The target is the UPF0292 protein TON_0187 from Thermococcus onnurineus.

Target sequence: MYAENYKRFEELIDKLREFEGAIIVEGPRDEVALRNLGVRAEIIRLSRLPLSEIALIASSYGEVMILTDFDRKGEELARKLLRYLEGYPCRVDSETRKELKRIAKKDIKGIEDLYGLYLKVISVSDPHLEGIR

Starting nanobody, numbered sequentially along the chain: QVQLVESGGGLVQAGGSLRLSCAASGFTSSLLLMAWFRRAPGKEREFVAAIILRNDRTFYTDSVKGRFTISRDHAKNTVSLQMNSLRPEDTAVYYCAAAQFSPSGSNAKMYWGQGTRVTVSA

The two are predicted to dock like this:
Amino acid sequence: MYAENYKRFEELIDKLREFEGAIIVEGPRDEVALRNLGVRAEIIRLSRLPLSEIALIASSYGEVMILTDFDRKGEELARKLLRYLEGYPCRVDSETRKELKRIAKKDIKGIEDLYGLYLKVISVSDPHLEGIR
Amino acid sequence: QVQLVESGGGLVQAGGSLRLSCAASGFTSSLLLMAWFRRAPGKEREFVAAIILRNDRTFYTDSVKGRFTISRDHAKNTVSLQMNSLRPEDTAVYYCAAAQFSPSGSNAKMYWGQGTRVTVSA
Repeated sequence: MYAENYKRFEELIDKLREFEGAIIVEGPRDEVALRNLGVRAEIIRLSRLPLSEIALIASSYGEVMILTDFDRKGEELARKLLRYLEGYPCRVDSETRKELKRIAKKDIKGIEDLYGLYLKVISVSDPHLEGIR
Repeated sequence: QVQLVESGGGLVQAGGSLRLSCAASGFTSSLLLMAWFRRAPGKEREFVAAIILRNDRTFYTDSVKGRFTISRDHAKNTVSLQMNSLRPEDTAVYYCAAAQFSPSGSNAKMYWGQGTRVTVSA
């Protein structure tokens, strides 16, 4: 990640930490990565349930963030989830995923790698933390 | 045993009304929401209405808005669907659903009733 983007990246991580609704992720490794980042929101993993039902359950928290992977499948899942959520009484954040993808797509494939990327970024911006990979 | 039991279905002429009820029992933890879905012949099951149990907030699919009202009885774990101004297109099997989410498990679950048939004749 270029240095010009890591201030924005840290702002996005802070946004994740402050988020209090429900976050939809693809799997348990994504959940672990977010917890390691200090995210305290409810994390809903995709499962055997249809996406319409996952979206309905998430909407009960009032605010929903979509954090699927950055590949074609994850983009498609995000579009489908957004369509369902727009029919439910909740506020939806689909932009944080798009911003993370834009600035990190060459470094990582999805949310499960986000914590490792964060450690790398803070090692560059703080000279006392050199050598973090 | 977790159980959802629907009642109140039947045959009604277009423009008529029906009231569906759903009784929930056997749940050991709090429910997040209760909802009604429907399945018309040859179609996929679709969302109709939901009520969020912590704050009684309700919402509806567009085609039933203004005609259907979801409500709950706080004293009896019962959810009802008042269906007014019924149309032939409302003909379907109506299913009650309930959702749980464990804060520690990140596992969403949906429970379903057996369904109650509503037929709206022209």

All structures and binding effects described here are computed, not measured.

The binder bearing p.Arg57Ile/p.Ala108Pro is predicted to engage the target about as tightly as the starting nanobody, our initial reference. In CDR2, the new isoleucine rests on target Pro89 as arginine did, and in CDR3, proline takes over alanine's contact with target Ile57. Binder Phe37 and Arg54 gain contacts while Ala99 and Phe101 lose theirs, perhaps an even trade. Neither substitution is kept.

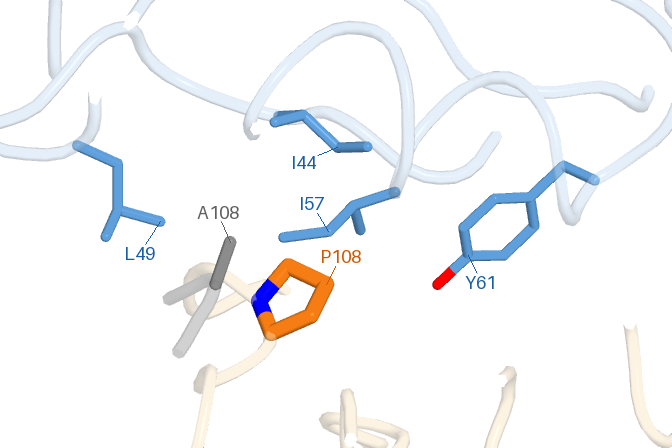
The p.Ala108Pro site, with the old side chain gray, the new one orange, and target Ile44, Leu49, Ile57 and Tyr61 blue. Each close-up shows one of several predicted models, with close polar atoms joined by dashes; the text follows the consensus of the predictions, so the two can differ.

The predicted affinity of the p.Pro103Tyr variant, set against the reference, comes out about even. This CDR3 proline only grazes target Glu42, and the larger tyrosine finds no lasting partner. Binder Ser106 gains contacts with target Ile43 and Arg45, but binder Met110 leaves target Glu53. The reference stands.

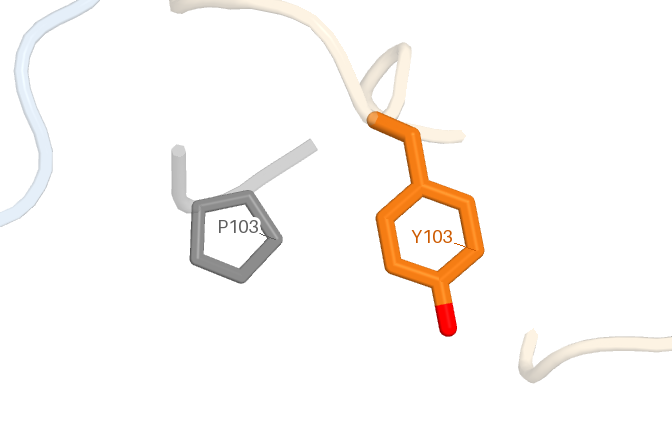
The p.Pro103Tyr site, with the old binder laid onto the new pose.

For the p.Arg54Ser/p.Pro103Tyr variant, the computed affinity declines. Arg54 in CDR2 hydrogen-bonds to the backbone of target Ser60, a residue the short serine hardly reaches. Binder Tyr103 again has no steady partner. Since that substitution alone is neutral, losing the arginine is the likelier cause, and the pair is dropped.

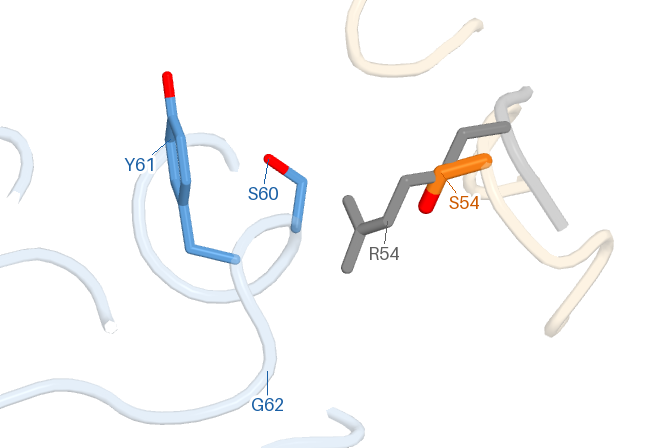
The p.Arg54Ser site with target Ser60, Tyr61 and Gly62.

The binder bearing p.Gly105Ser/p.Ala108Pro is predicted to engage the target more tightly than the reference does. Where binder Gly105 only brushes target Arg45, serine hydrogen-bonds to it through the backbone, and neighboring Ser106 pairs backbone to backbone with the same arginine. Binder Pro108 extends alanine's contact with target Ile57 across a hydrophobic patch that includes Ile44, Leu49 and Ile54. Both substitutions restrict backbone freedom and may settle CDR3 against the target, though their contributions cannot be separated. This design becomes the reference.

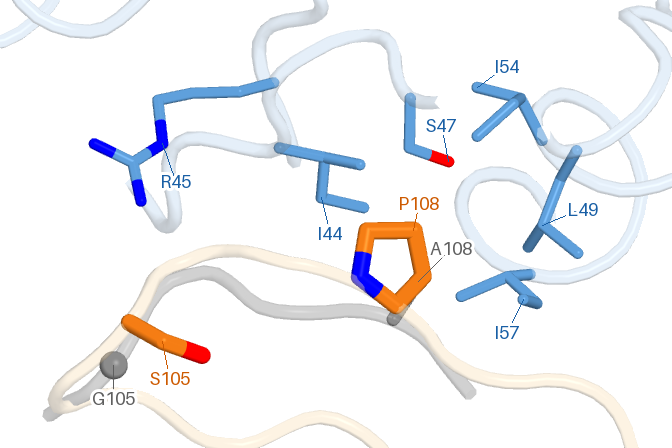
The p.Gly105Ser/p.Ala108Pro sites with target Ile44, Arg45, Leu49, Ile54 and Ile57.

Set against this new reference, the predicted affinity of p.Ala35Met/p.Ser105Tyr comes out far behind. Ala35 in CDR1 has no steady target contact, while binder Ser105 bonds to target Arg45. Added bulk at either site could disturb the loops, but the variant cannot be placed reliably on the target, so there are no new contacts to test that idea. It is discarded.

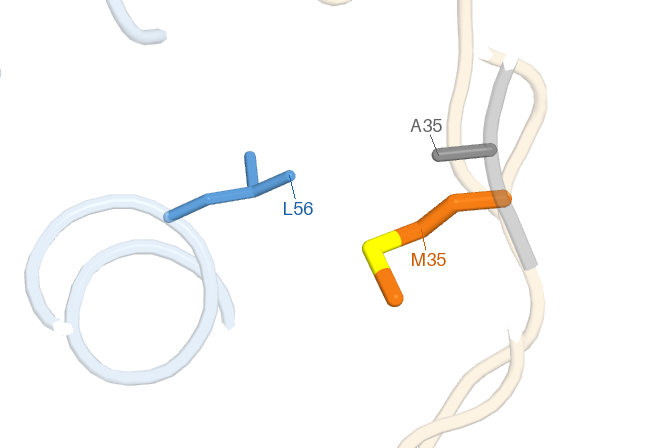
The p.Ala35Met site with target Leu56.

For p.Leu33Asn/p.Ser106Asp, the modelled affinity declines steeply. In the reference, Leu33 of CDR1 lies against target Leu56, and binder Ser106 hydrogen-bonds to target Glu31 and the Arg45 backbone. No dependable complex emerges for the variant. Asparagine may spoil a nonpolar contact, and aspartate may be repelled by target Glu31. Neither is retained.

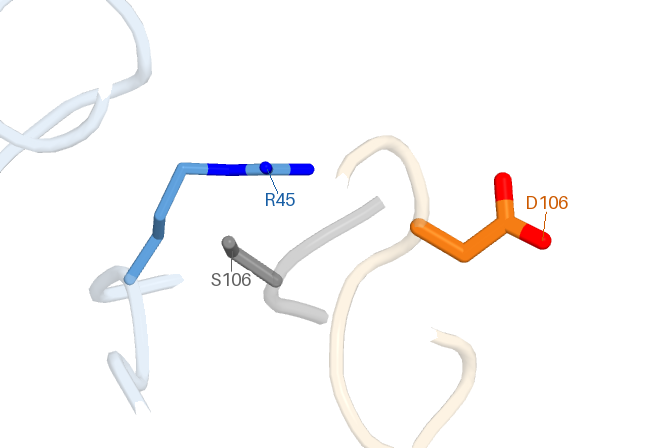
The p.Ser106Asp site with target Arg45, the old binder laid onto the new pose.

The binder bearing p.Pro108Ile is expected to engage the target far less tightly than the reference does. Proline nestles among target Ile44, Leu49, Ile54 and Ile57, whereas isoleucine leaves the binding mode uncertain. Alanine and proline are both accommodated here, which suggests that a larger, branched side chain does not fit, however hydrophobic it is. Proline stays.

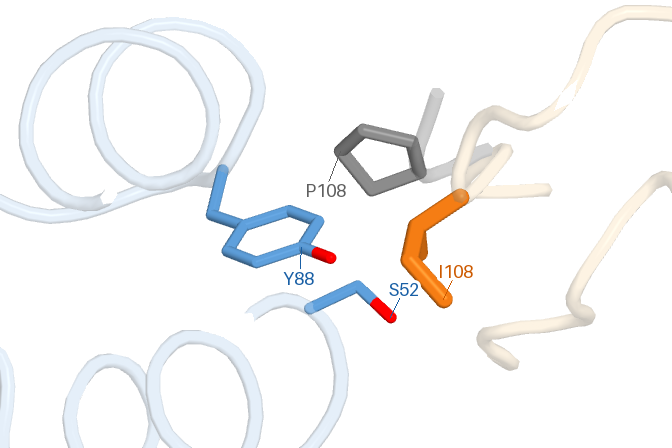
The p.Pro108Ile site with target Ser52 and Tyr88, the old binder laid onto the new pose.

The computed affinity of p.Leu33Met/p.Ser106Asp comes out far behind that of the reference. The contacts at stake are again binder Leu33 with target Leu56 and binder Ser106 with target Glu31 and Arg45, and again no trustworthy structure results. Methionine preserves nonpolar character, so suspicion falls on the shared aspartate, although it is not tested alone. The reference is unchanged.

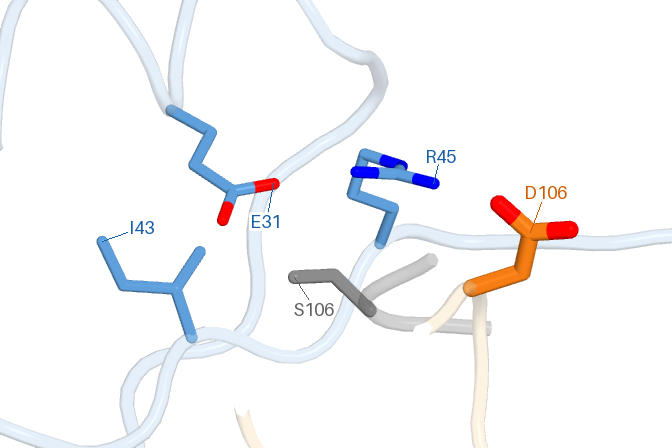
The p.Ser106Asp site with target Glu31, Ile43 and Arg45.

For p.Arg57Ile/p.Lys109Glu, the predicted affinity improves. Binder position 57 loses its faint contact with target Pro89, and Glu109 in CDR3 skims target Leu49 and Ile57 just as lysine did. These local contacts do not explain the gain. Binder Arg54 does recover its hydrogen bond to the target Ser60 backbone, which may contribute, as may the binder's lower net charge. Both substitutions enter the reference.

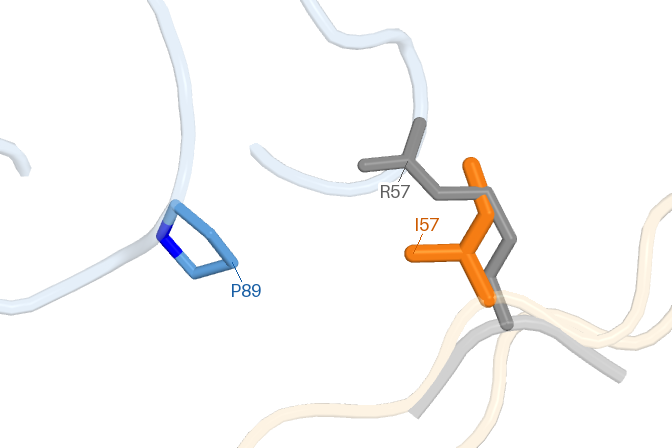
The p.Arg57Ile site with target Pro89.

The binder bearing p.Phe101Val is predicted to engage the target more tightly than this updated reference does. Phenylalanine in CDR3 leans on target Ile44, while valine gives that up and only grazes target Tyr61. The contacts offer no clear reason for the improvement, though a smaller side chain may let the loop sit more comfortably. Valine is carried into the reference.

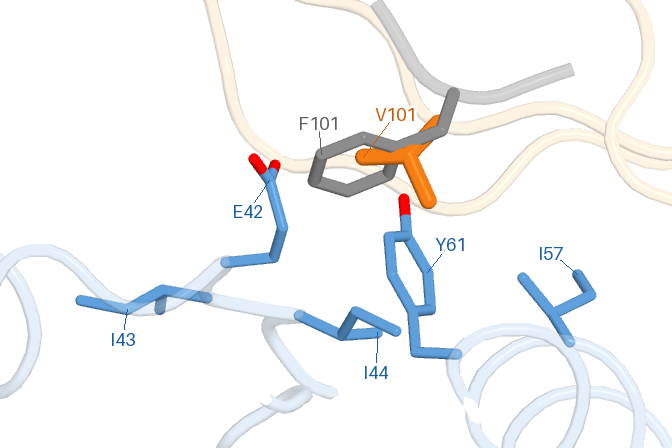
The p.Phe101Val site with target Glu42, Ile43, Ile44, Ile57 and Tyr61.

The modelled affinity of p.Ser106Gly/p.Asn107Glu, set against the reference, comes out about even. By now binder Ser106 touches target Ile43 and Arg45 only lightly, and glycine does likewise. Binder Glu107 turns a marginal contact with target Arg45 into a salt bridge, but such pairs often repay little more than the cost of shedding water. The design is set aside.

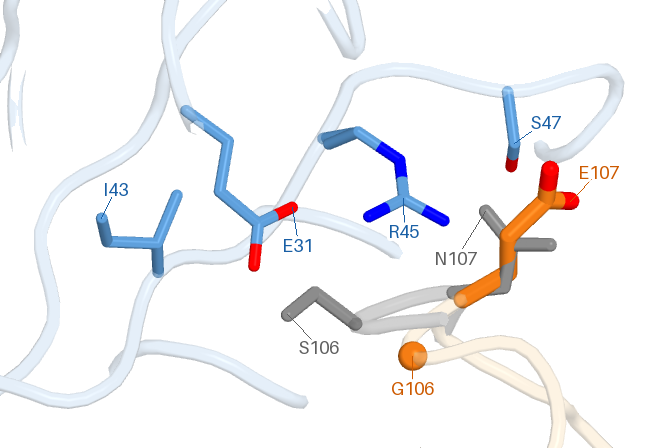
The p.Ser106Gly/p.Asn107Glu sites with target Glu31, Ile43, Arg45 and Ser47.

For p.Gln100Gly/p.Asn107Glu, the predicted affinity holds steady. Gln100 in CDR3 has no regular partner, and glycine just reaches target Ile57. This time binder Glu107 merely brushes target Arg45, as asparagine does, suggesting that the salt bridge is easily lost. Neither substitution is adopted.

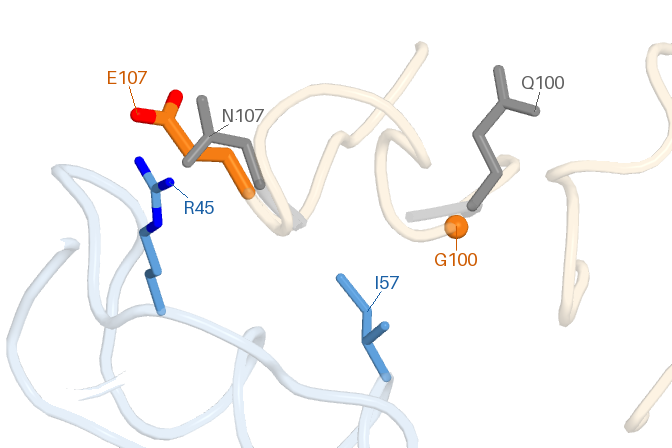
The p.Gln100Gly/p.Asn107Glu sites with target Arg45 and Ile57.

The binder bearing p.Ser106Asn is expected to engage the target about as tightly as the reference does. Asparagine keeps serine's light contact with target Ile43 and Arg45 and also approaches Glu31. It resembles aspartate without the charge, so its tolerance fits the repulsion idea, although the surrounding sequence has since changed. Serine remains.

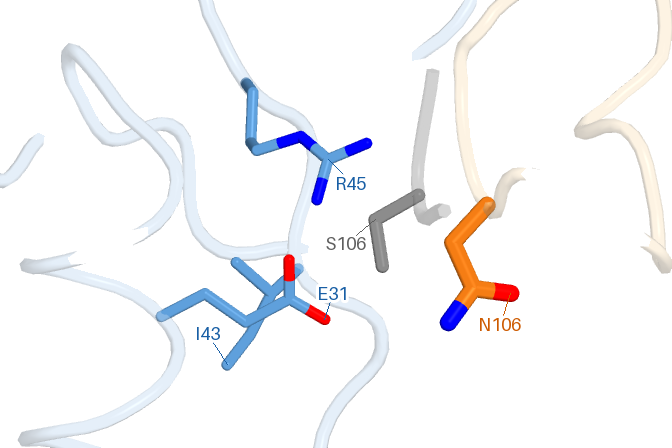
The p.Ser106Asn site with target Glu31, Ile43 and Arg45.

Against the reference, the computed affinity of p.Arg54Ile probably comes out behind. Binder Arg54 hydrogen-bonds to the backbone of target Ser60 and Tyr61, at the end of a helix. Isoleucine's side chain cannot donate such bonds and makes no steady contact. Together with the earlier serine variant, this suggests that the site needs both reach and a hydrogen-bond donor. Arginine is kept.

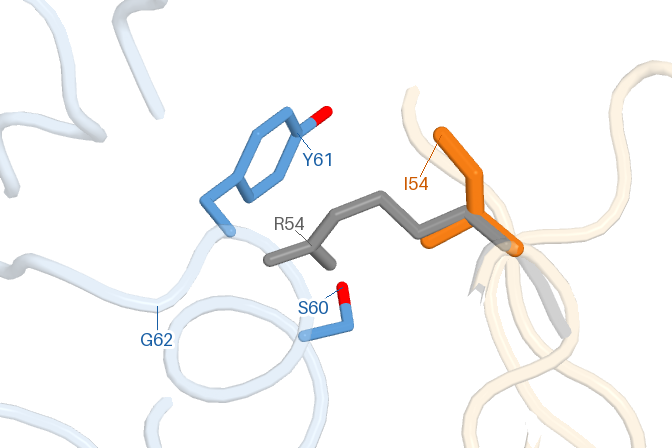
The p.Arg54Ile site with target Ser60, Tyr61 and Gly62.

For p.Ile57Leu/p.Met110Lys, the predicted affinity declines sharply. In the reference, binder Ile57 now rests on target Pro89, and Met110 in CDR3 lies across target Leu49, Glu53 and Ile57. The variant has no reliable placement. Putting a charge on a largely nonpolar patch seems more damaging than exchanging isoleucine for leucine, but the two are not tested separately. Both are rejected.

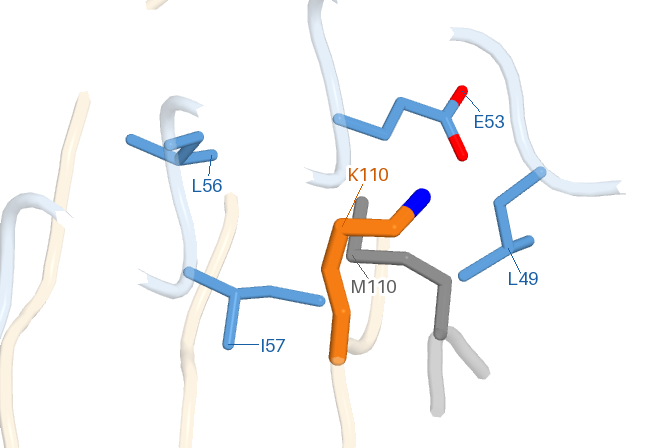
The p.Met110Lys site with target Leu49, Glu53, Leu56 and Ile57.

The best design overall carries p.Arg57Ile/p.Phe101Val/p.Gly105Ser/p.Ala108Pro/p.Lys109Glu. It is predicted to bind far better than the starting nanobody, with a confidently modelled interface.

Final sequence: QVQLVESGGGLVQAGGSLRLSCAASGFTSSLLLMAWFRRAPGKEREFVAAIILRNDITFYTDSVKGRFTISRDHAKNTVSLQMNSLRPEDTAVYYCAAAQVSPSSSNPEMYWGQGTRVTVSA

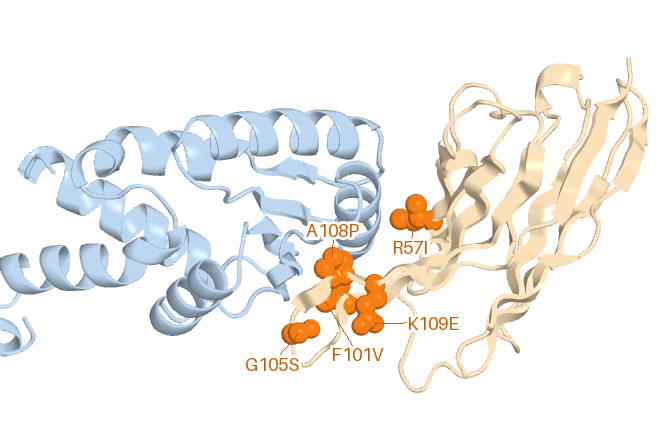
The final complex, with the target pale blue, the binder pale orange, and side chains that differ from the start as orange spheres.

The predictions favor a binder that covers the target helix around Leu56 and Ile57 with nonpolar side chains. Binder Leu33, Phe59 and the framework residues Phe37 and Phe47 surround target Leu56, with Phe59 also reaching target Tyr88 and Pro89. Binder Leu33, Ala99, Pro108 and Met110 meet target Ile57. At the end of that helix, binder Ile52 and Leu32 lie against target Ser60 and Tyr61, whose backbone suits the long donor side chain of binder Arg54.

In CDR3, the models prefer compact residues: valine at 101, and proline at 108 together with a serine at 105 whose backbone bonds to target Arg45. Binder Ile57 and Glu109 are favored as a pair, for unclear reasons, while the substitutions tried at 100, 103 and 107 show no benefit. The predictions argue against removing binder Arg54 or placing isoleucine at 108. On the weaker evidence of paired substitutions, they also discourage aspartate at 106, lysine at 110, replacing Leu33, and extra bulk at 35 or 105.